Scientist: The target is profilin from a flowering plant (Mesangiospermae): MSWQTYVDEHLLCDIDGQRLTAAAILGHDGAVWAQSDAFPQVKPEEISAIMNDFSEPGSLAPTGLPRRYKIHGYPSFSFKPSPGLTHITGPGGVTIKKTNLSIIIGIYDEPMTPGQCNMVVERLGDYLVEQGF

The starting nanobody, numbered sequentially along its chain, is: QVQLVESGGGLVQAGGSLRLSCAASGLKGRIIFNGWFRQAPGKEREFVAAIYGNGSPTYADSVKGRFTISRDNSKNTQYLQMNSLKPEDTAVYYCAALVPSEELPHVPTVYWGQGTQVTVSS

A model of the two together, with the target as the first chain:
């Protein structure tokens, strides 16, 4: 299975009539493994800031009000729109899930809910972790 | 044709060290990551360590501080230095590389080595 198939079929899939606006799978170094056509460009320093917040929670607080949680030992962020991340999140929100080798980013707009976005991103994250990625 | 060949496995007593090597041939394009995974009998394959194209390493919690991954780009070879080995480290170790596909360069593909056995006795 290609990494693009994870994005196209498992992230951009239909969930109760809704789907993510954009999605990507990146390495921890910010290299793109796969992304949707509409996925915004994320600068290297933005990736570093995200990775740093996974290690030292709170460093992204000036950019928004992230909800942080850990599922099966792997951290995730969930954001509502904020001035600091508007070019990434848009008016809806984003979920970022860290795995052993990657970060999975799902971006949604209303009427998709934060919970639906979390479910899609976390489901792929759990699968990749089971595969060792 | 991409090939990855592991070497350096063997039998070692607990507390000992081994250095695994993974020589790559046939690689075209930029390596996204090199990595090591392991599989013990009756268990699923698990992540051990990886090094990205920019040289940044990442490790599984169970090996942090004991294992070190490195890469020699001039030889297309990656290494896993394994120190303070424990019986729990016993497994077949597989090297891996994520690289752009030759036919579809925008579609990265993972290549796997054949595996090398590491056995740590008490």

Colleague: All structures and outcomes here come from computation rather than experiment.

Scientist: In the first trial, how does changing the binder's threonine 58 to asparagine affect binding?

Colleague: It is predicted to bind better, and becomes the baseline. Thr58, in CDR2, only grazes the target's His28, Asn100 and Leu101. Asparagine hydrogen-bonds to His28 and the Asn100 backbone, probably because its amide reaches farther than threonine's hydroxyl.

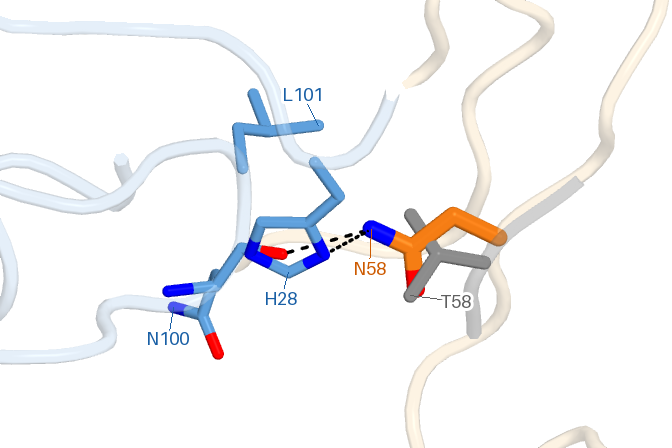
Threonine 58 to asparagine, with the old side chain gray, the new one orange, and target His28, Asn100 and Leu101 blue. The close-ups each come from a single predicted structure, whose polar contacts are dashed; the text counts only contacts that most of the models share.

Scientist: Does threonine 109 to valine compromise binding?

Colleague: No, it is predicted to match the baseline, which stays. This CDR3 threonine has no steady contact, and the similarly shaped valine merely brushes the target's Met1.

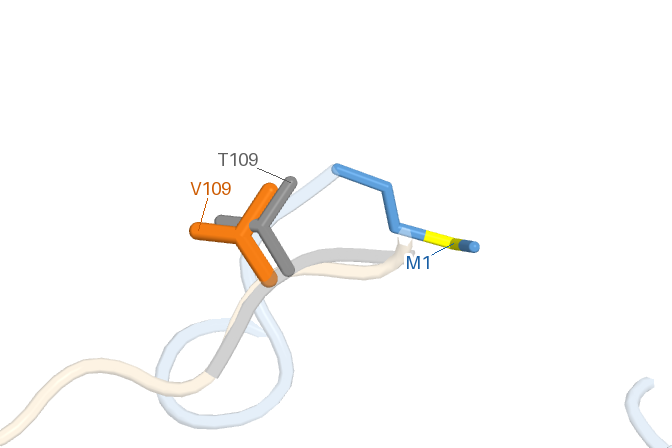
Threonine 109 to valine, with target Met1.

Scientist: Would dropping isoleucine 32 to leucine with valine 110 to threonine mean missing a better binder?

Colleague: Yes, predicted binding improves, so both carry forward. In CDR1, Leu32 rests against the target's Trp33, as isoleucine does. In CDR3, Thr110 keeps valine's contact with target Phe133 but trades packing on Trp3 for a hydrogen bond. The binder's Pro108 also gains a backbone bond to Trp3. These bonds may help, though neither replacement is tested alone.

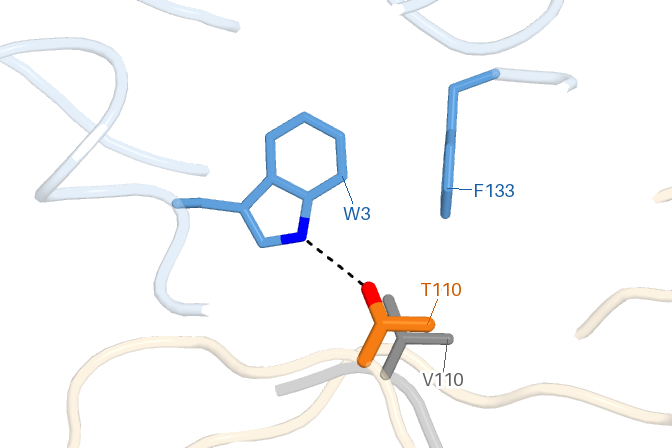
Valine 110 to threonine, with target Trp3 and Phe133.

Scientist: Following glycine 53 to serine, leucine 98 to isoleucine and threonine 109 to valine, how does the binder compare?

Colleague: It is expected to bind better, and all three join the baseline. Glycine hardly meets the target's Asp29, whereas Ser53 hydrogen-bonds to it through side chain and backbone, a natural match for a carboxylate. Ile98 retains the packing against target Trp3 and Trp33, and Val109 now leans on Ser2. The serine is a plausible contributor, but the credit belongs to the set.

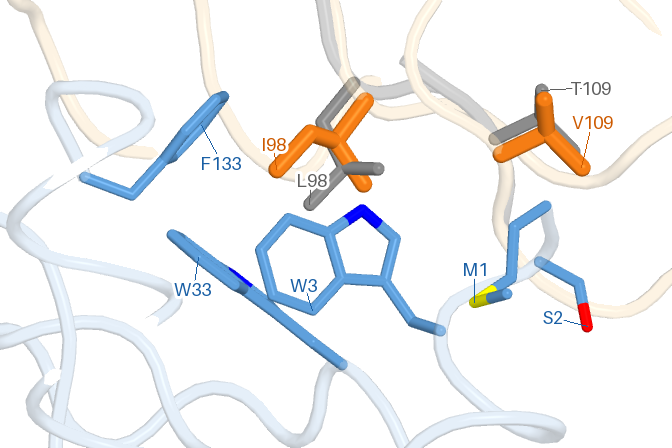
Leucine 98 to isoleucine and threonine 109 to valine, with target Met1, Ser2, Trp3, Trp33 and Phe133.

Scientist: Do phenylalanine 33 to leucine, valine 107 to glutamate and proline 108 to alanine compromise binding?

Colleague: No, the prediction is comparable, so the baseline stands. Leu33 in CDR1 still touches the target's Trp33 and Leu101. Glu107 in CDR3 keeps target Gln4 but loses Ser2. Ala108 adds a backbone bond to Trp33, while CDR2 loses backbone bonds to Asp29, so gains and losses may cancel.

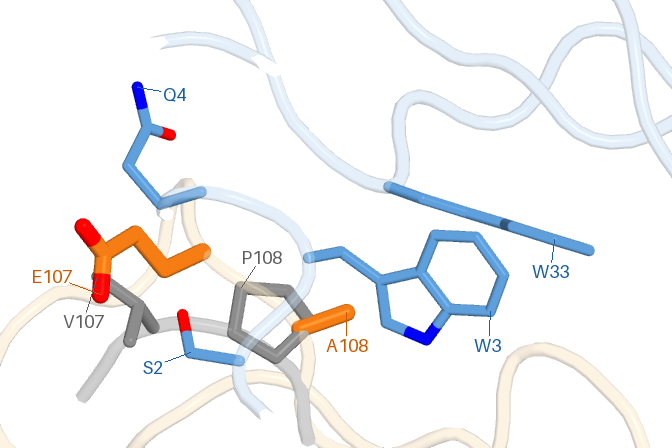
Proline 108 to alanine and valine 107 to glutamate, with target Ser2, Trp3, Gln4 and Trp33.

Scientist: Would I miss a better binder by dropping just the pair, valine 107 to glutamate and proline 108 to alanine?

Colleague: No, modelled binding is about the same. Glu107 hydrogen-bonds to the target's Ser2, which valine only packs against. Ala108, having the backbone NH that proline lacks, again bonds to Trp33. Extra hydrogen bonds need not pay, perhaps because water satisfies these groups equally well.

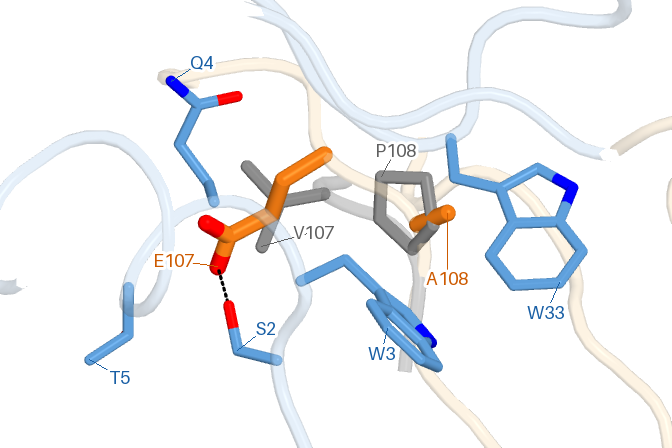
Proline 108 to alanine and valine 107 to glutamate, with target Ser2, Trp3, Gln4, Thr5 and Trp33.

Scientist: How does phenylalanine 33 to leucine compare on its own?

Colleague: Predicted binding is comparable, leaving the baseline unchanged. The smaller leucine keeps the target's Trp33 but lets go of Leu101. An aromatic ring seems dispensable here.

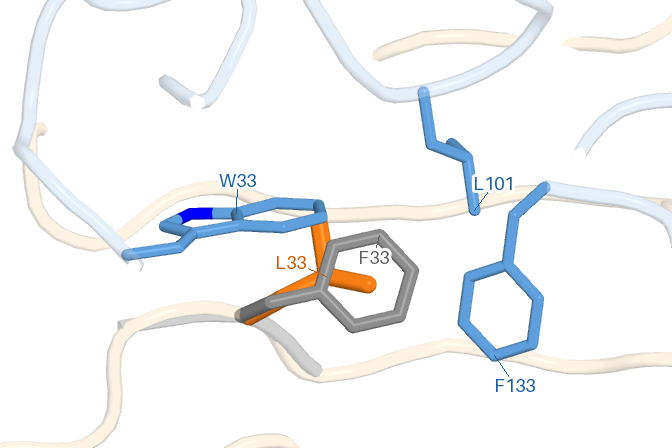
Phenylalanine 33 to leucine, with target Trp33, Leu101 and Phe133.

Scientist: Does phenylalanine 33 to leucine with proline 108 to tyrosine compromise binding?

Colleague: No, it is a predicted improvement, and both carry forward. Leu33 now touches only the target's Leu101. Tyr108 keeps the backbone bond to Trp3 but loses proline's packing on Trp33. Elsewhere, the binder's Phe47, Tyr52 and Thr110 gain target Gly132, Leu101 and Phe133, respectively. Since leucine alone is neutral, tyrosine probably matters, though its own contacts don't explain why.

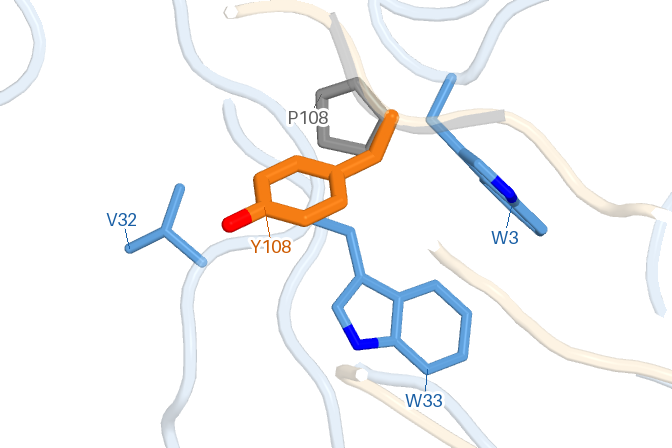
Proline 108 to tyrosine, with target Trp3, Val32 and Trp33.

Scientist: I'm tempted to drop isoleucine 31 to valine with asparagine 58 to threonine. Would I miss a better binder?

Colleague: No, computed binding is about the same. Position 31 in CDR1 makes no steady contact either way. Thr58 gives up the bond to the target's Asn100 backbone and only skims Leu101, so asparagine's earlier advantage apparently depends on its surroundings.

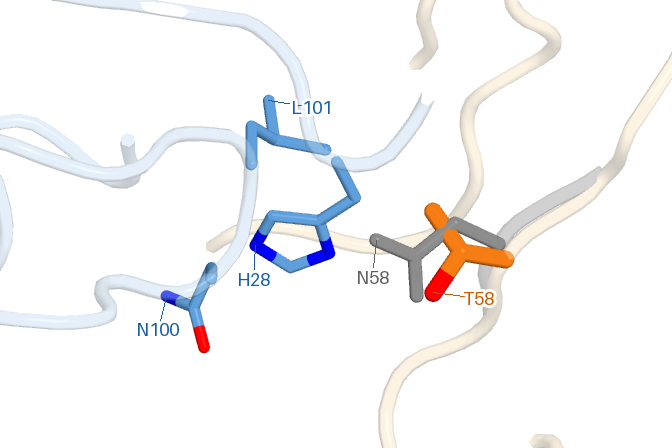
Asparagine 58 to threonine, with target His28, Asn100 and Leu101.

Scientist: How does the binder fare following leucine 33 to asparagine, alanine 50 to serine and asparagine 58 to aspartate?

Colleague: It is predicted to bind far worse, with no reliable placement on the target. In the baseline, all three positions border the target's Leu101, Ala50 only faintly. Adding polarity and charge around that hydrophobic side chain may be costly, and aspartate cannot donate a hydrogen bond as asparagine does. The individual effects are unresolved.

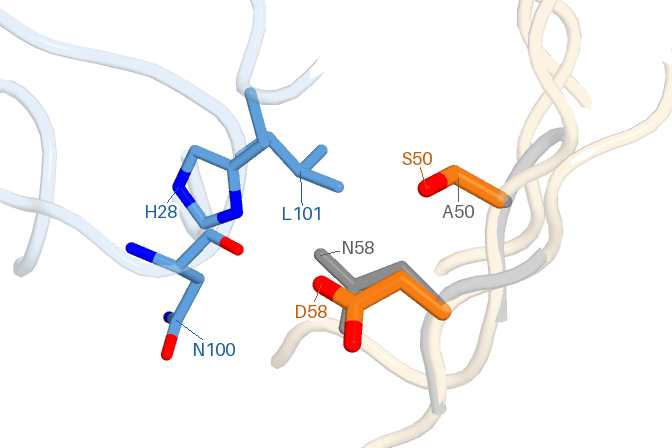
Asparagine 58 to aspartate and alanine 50 to serine, laid onto the earlier pose, with target His28, Asn100 and Leu101.

Scientist: Do tyrosine 52 to serine and asparagine 58 to valine compromise binding?

Colleague: Yes, severely in the prediction, and the binder docks differently. Tyr52 in CDR2 covers the target's Gly27, His28, Asp29 and Leu101, and hydrogen-bonds to the Leu101 backbone. The small serine touches Trp33 instead. Val58 keeps Leu101 but loses the Asn100 bond. Together they probably remove CDR2's anchor.

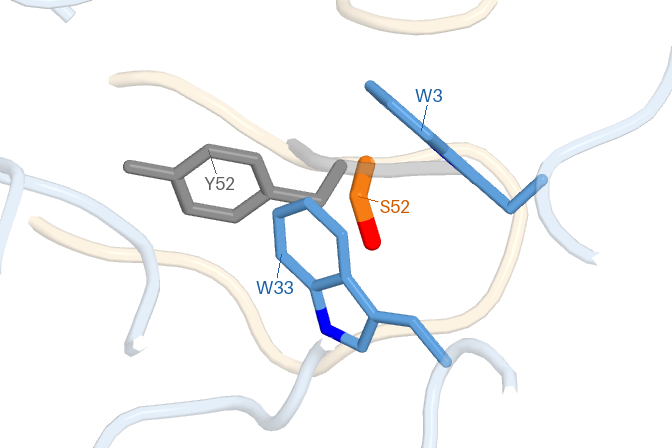
Tyrosine 52 to serine, with the old binder laid onto the new pose, and target Trp3 and Trp33.

Scientist: Would dropping leucine 32 to valine, serine 53 to arginine and valine 109 to tryptophan mean missing a better binder?

Colleague: No, drop them; predicted binding falls sharply and the pose shifts. Val32 still meets the target's Trp33, but Arg53 holds Asp29 only by a backbone bond. Trp109 leaves Ser2 for Leu101 and Phe133, while the binder's framework Phe37 loses both, along with Gly132. The bulky tryptophan may be displacing the framework, though it isn't tested alone.

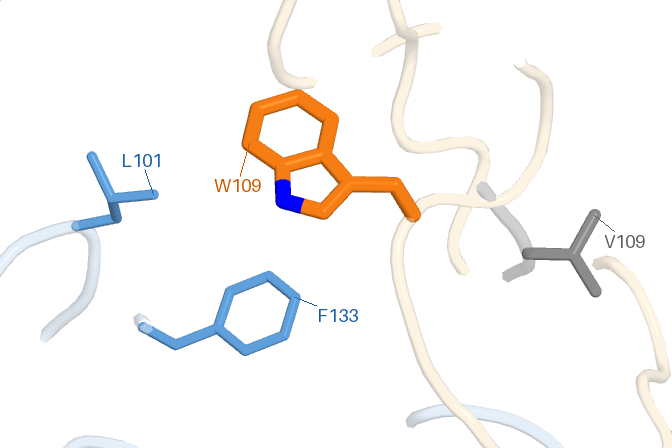
Valine 109 to tryptophan, with the old binder laid onto the new pose, and target Leu101 and Phe133.

Scientist: Following alanine 50 to glycine and asparagine 54 to methionine, how does binding compare?

Colleague: It is predicted to be comparable. Gly50 loses alanine's faint touch on the target's Leu101, and Met54 loses asparagine's contact with Asp29. Both CDR2 contacts look peripheral.

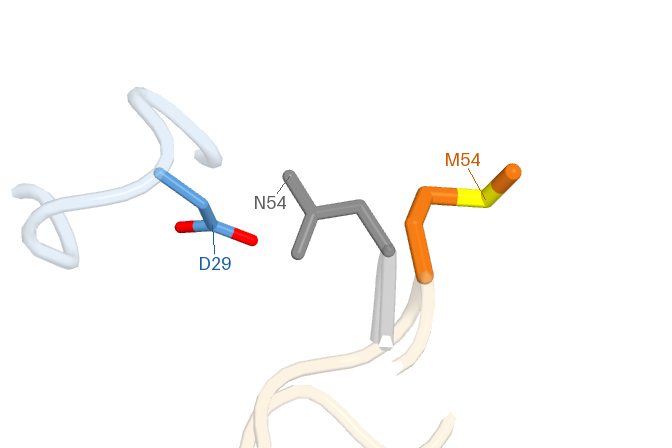
Asparagine 54 to methionine, with target Asp29.

Scientist: Do asparagine 58 to histidine and isoleucine 98 to arginine compromise binding?

Colleague: Yes, the prediction is far worse, and no convincing complex forms. Ile98 normally nestles against the target's Trp3 and Trp33, where burying a long, charged arginine could be expensive. Histidine may also disturb the bond to target Asn100, so either could contribute.

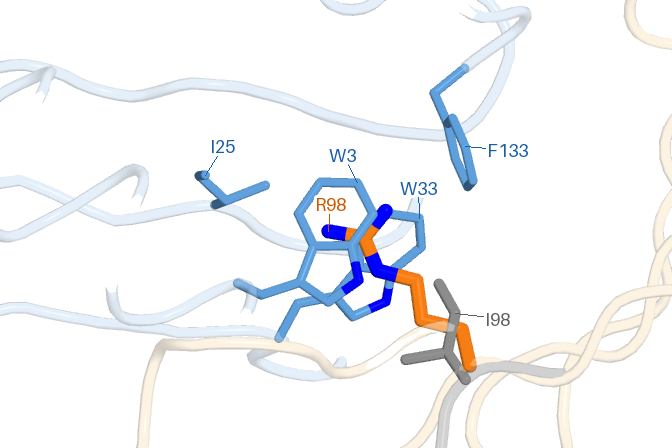
Isoleucine 98 to arginine, laid onto the earlier pose, with target Trp3, Ile25, Trp33 and Phe133.

Scientist: Would I miss a better binder without tyrosine 52 to arginine and isoleucine 98 to valine?

Colleague: No, predicted binding declines. Arg52 hydrogen-bonds to the target's His28 and still touches Asp29, but abandons Gly27 and Leu101. The shorter Val98 keeps Trp33 and loses Trp3. Both replacements thin the packing, which probably outweighs the new bond.

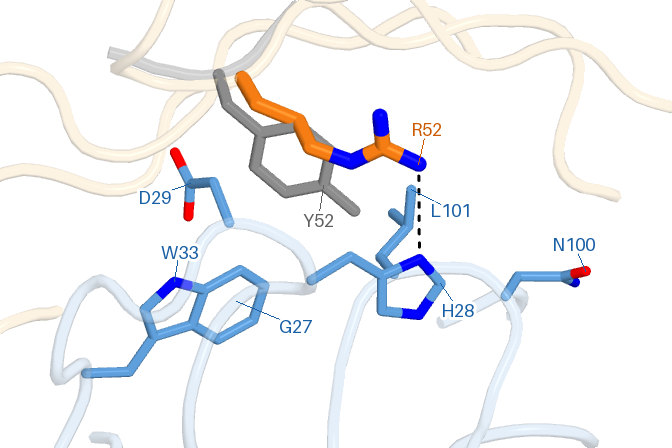
Tyrosine 52 to arginine, with target Gly27, His28, Asp29, Trp33, Asn100 and Leu101.

Scientist: How does serine 56 to lysine compare?

Colleague: Modelled binding is similar. Neither side chain at this CDR2 position steadily touches the target, so the added charge finds no lasting partner.

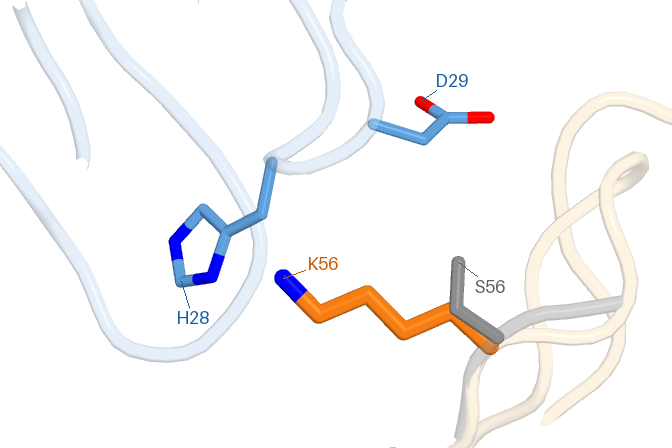
Serine 56 to lysine, with target His28 and Asp29.

Scientist: Does serine 56 to asparagine compromise binding?

Colleague: No, it is expected to match the baseline. Asparagine also stays clear of the target, suggesting a tolerant position.

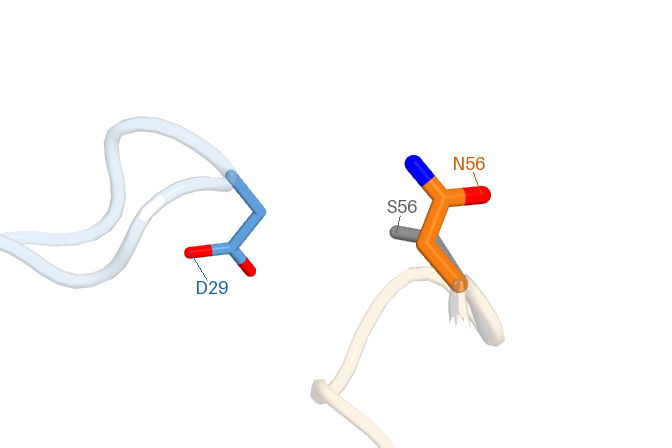
Serine 56 to asparagine, with target Asp29.

Scientist: Would dropping leucine 32 to serine with serine 56 to threonine mean missing a better binder?

Colleague: No, predicted binding is worse. Ser32 swaps leucine's packing on the target's Trp33 for a hydrogen bond, while Thr56 makes no steady contact. Given position 56's tolerance, the lost hydrophobic cover on Trp33 is the likelier cause.

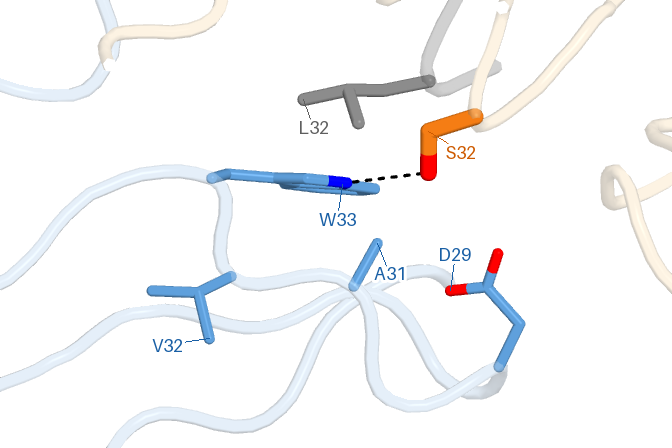
Leucine 32 to serine, with target Asp29, Ala31, Val32 and Trp33.

Scientist: Which design is best overall?

Colleague: The baseline from the eighth trial, predicted to bind far better than the start. It carries Leu32, Leu33, Ser53, Asn58, Ile98, Tyr108, Val109 and Thr110: QVQLVESGGGLVQAGGSLRLSCAASGLKGRILLNGWFRQAPGKEREFVAAIYSNGSPNYADSVKGRFTISRDNSKNTQYLQMNSLKPEDTAVYYCAAIVPSEELPHVYVTYWGQGTQVTVSS

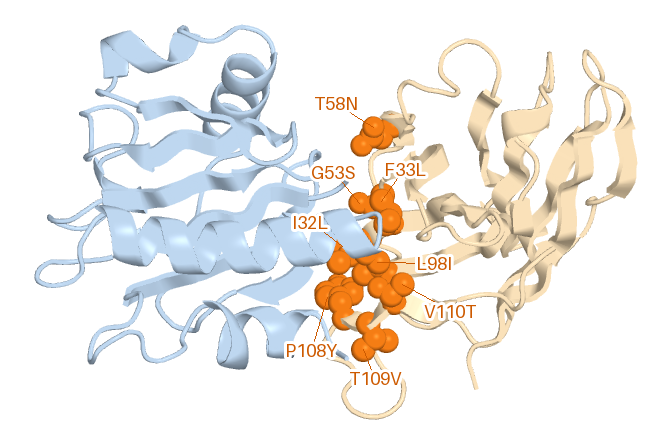
The final complex, with the target pale blue, the binder pale orange, and side chains that differ from the start as orange spheres.

Scientist: What does this target want from a binder?

Colleague: The predictions favor hydrophobic side chains on its hydrophobic patches: the binder's Leu32 and Ile98 against the tryptophans, and Leu33 with framework Phe37, Phe47 and Trp112 across Leu101, Gly132 and Phe133. They favor a broad aromatic at binder position 52, tyrosine at 108 alongside Leu33, and compact hydrogen-bonding side chains at 53, 58 and 110, facing target Asp29, Asn100 and Trp3. Binder positions 31, 54, 56 and 107 appear flexible.

The cautions come from combined replacements, but suggest avoiding polar residues at 32 and 33, charge near target Leu101, arginine at 98, great bulk at 109, and loss of Tyr52. In these predictions, an extra hydrogen bond seldom makes up for lost packing.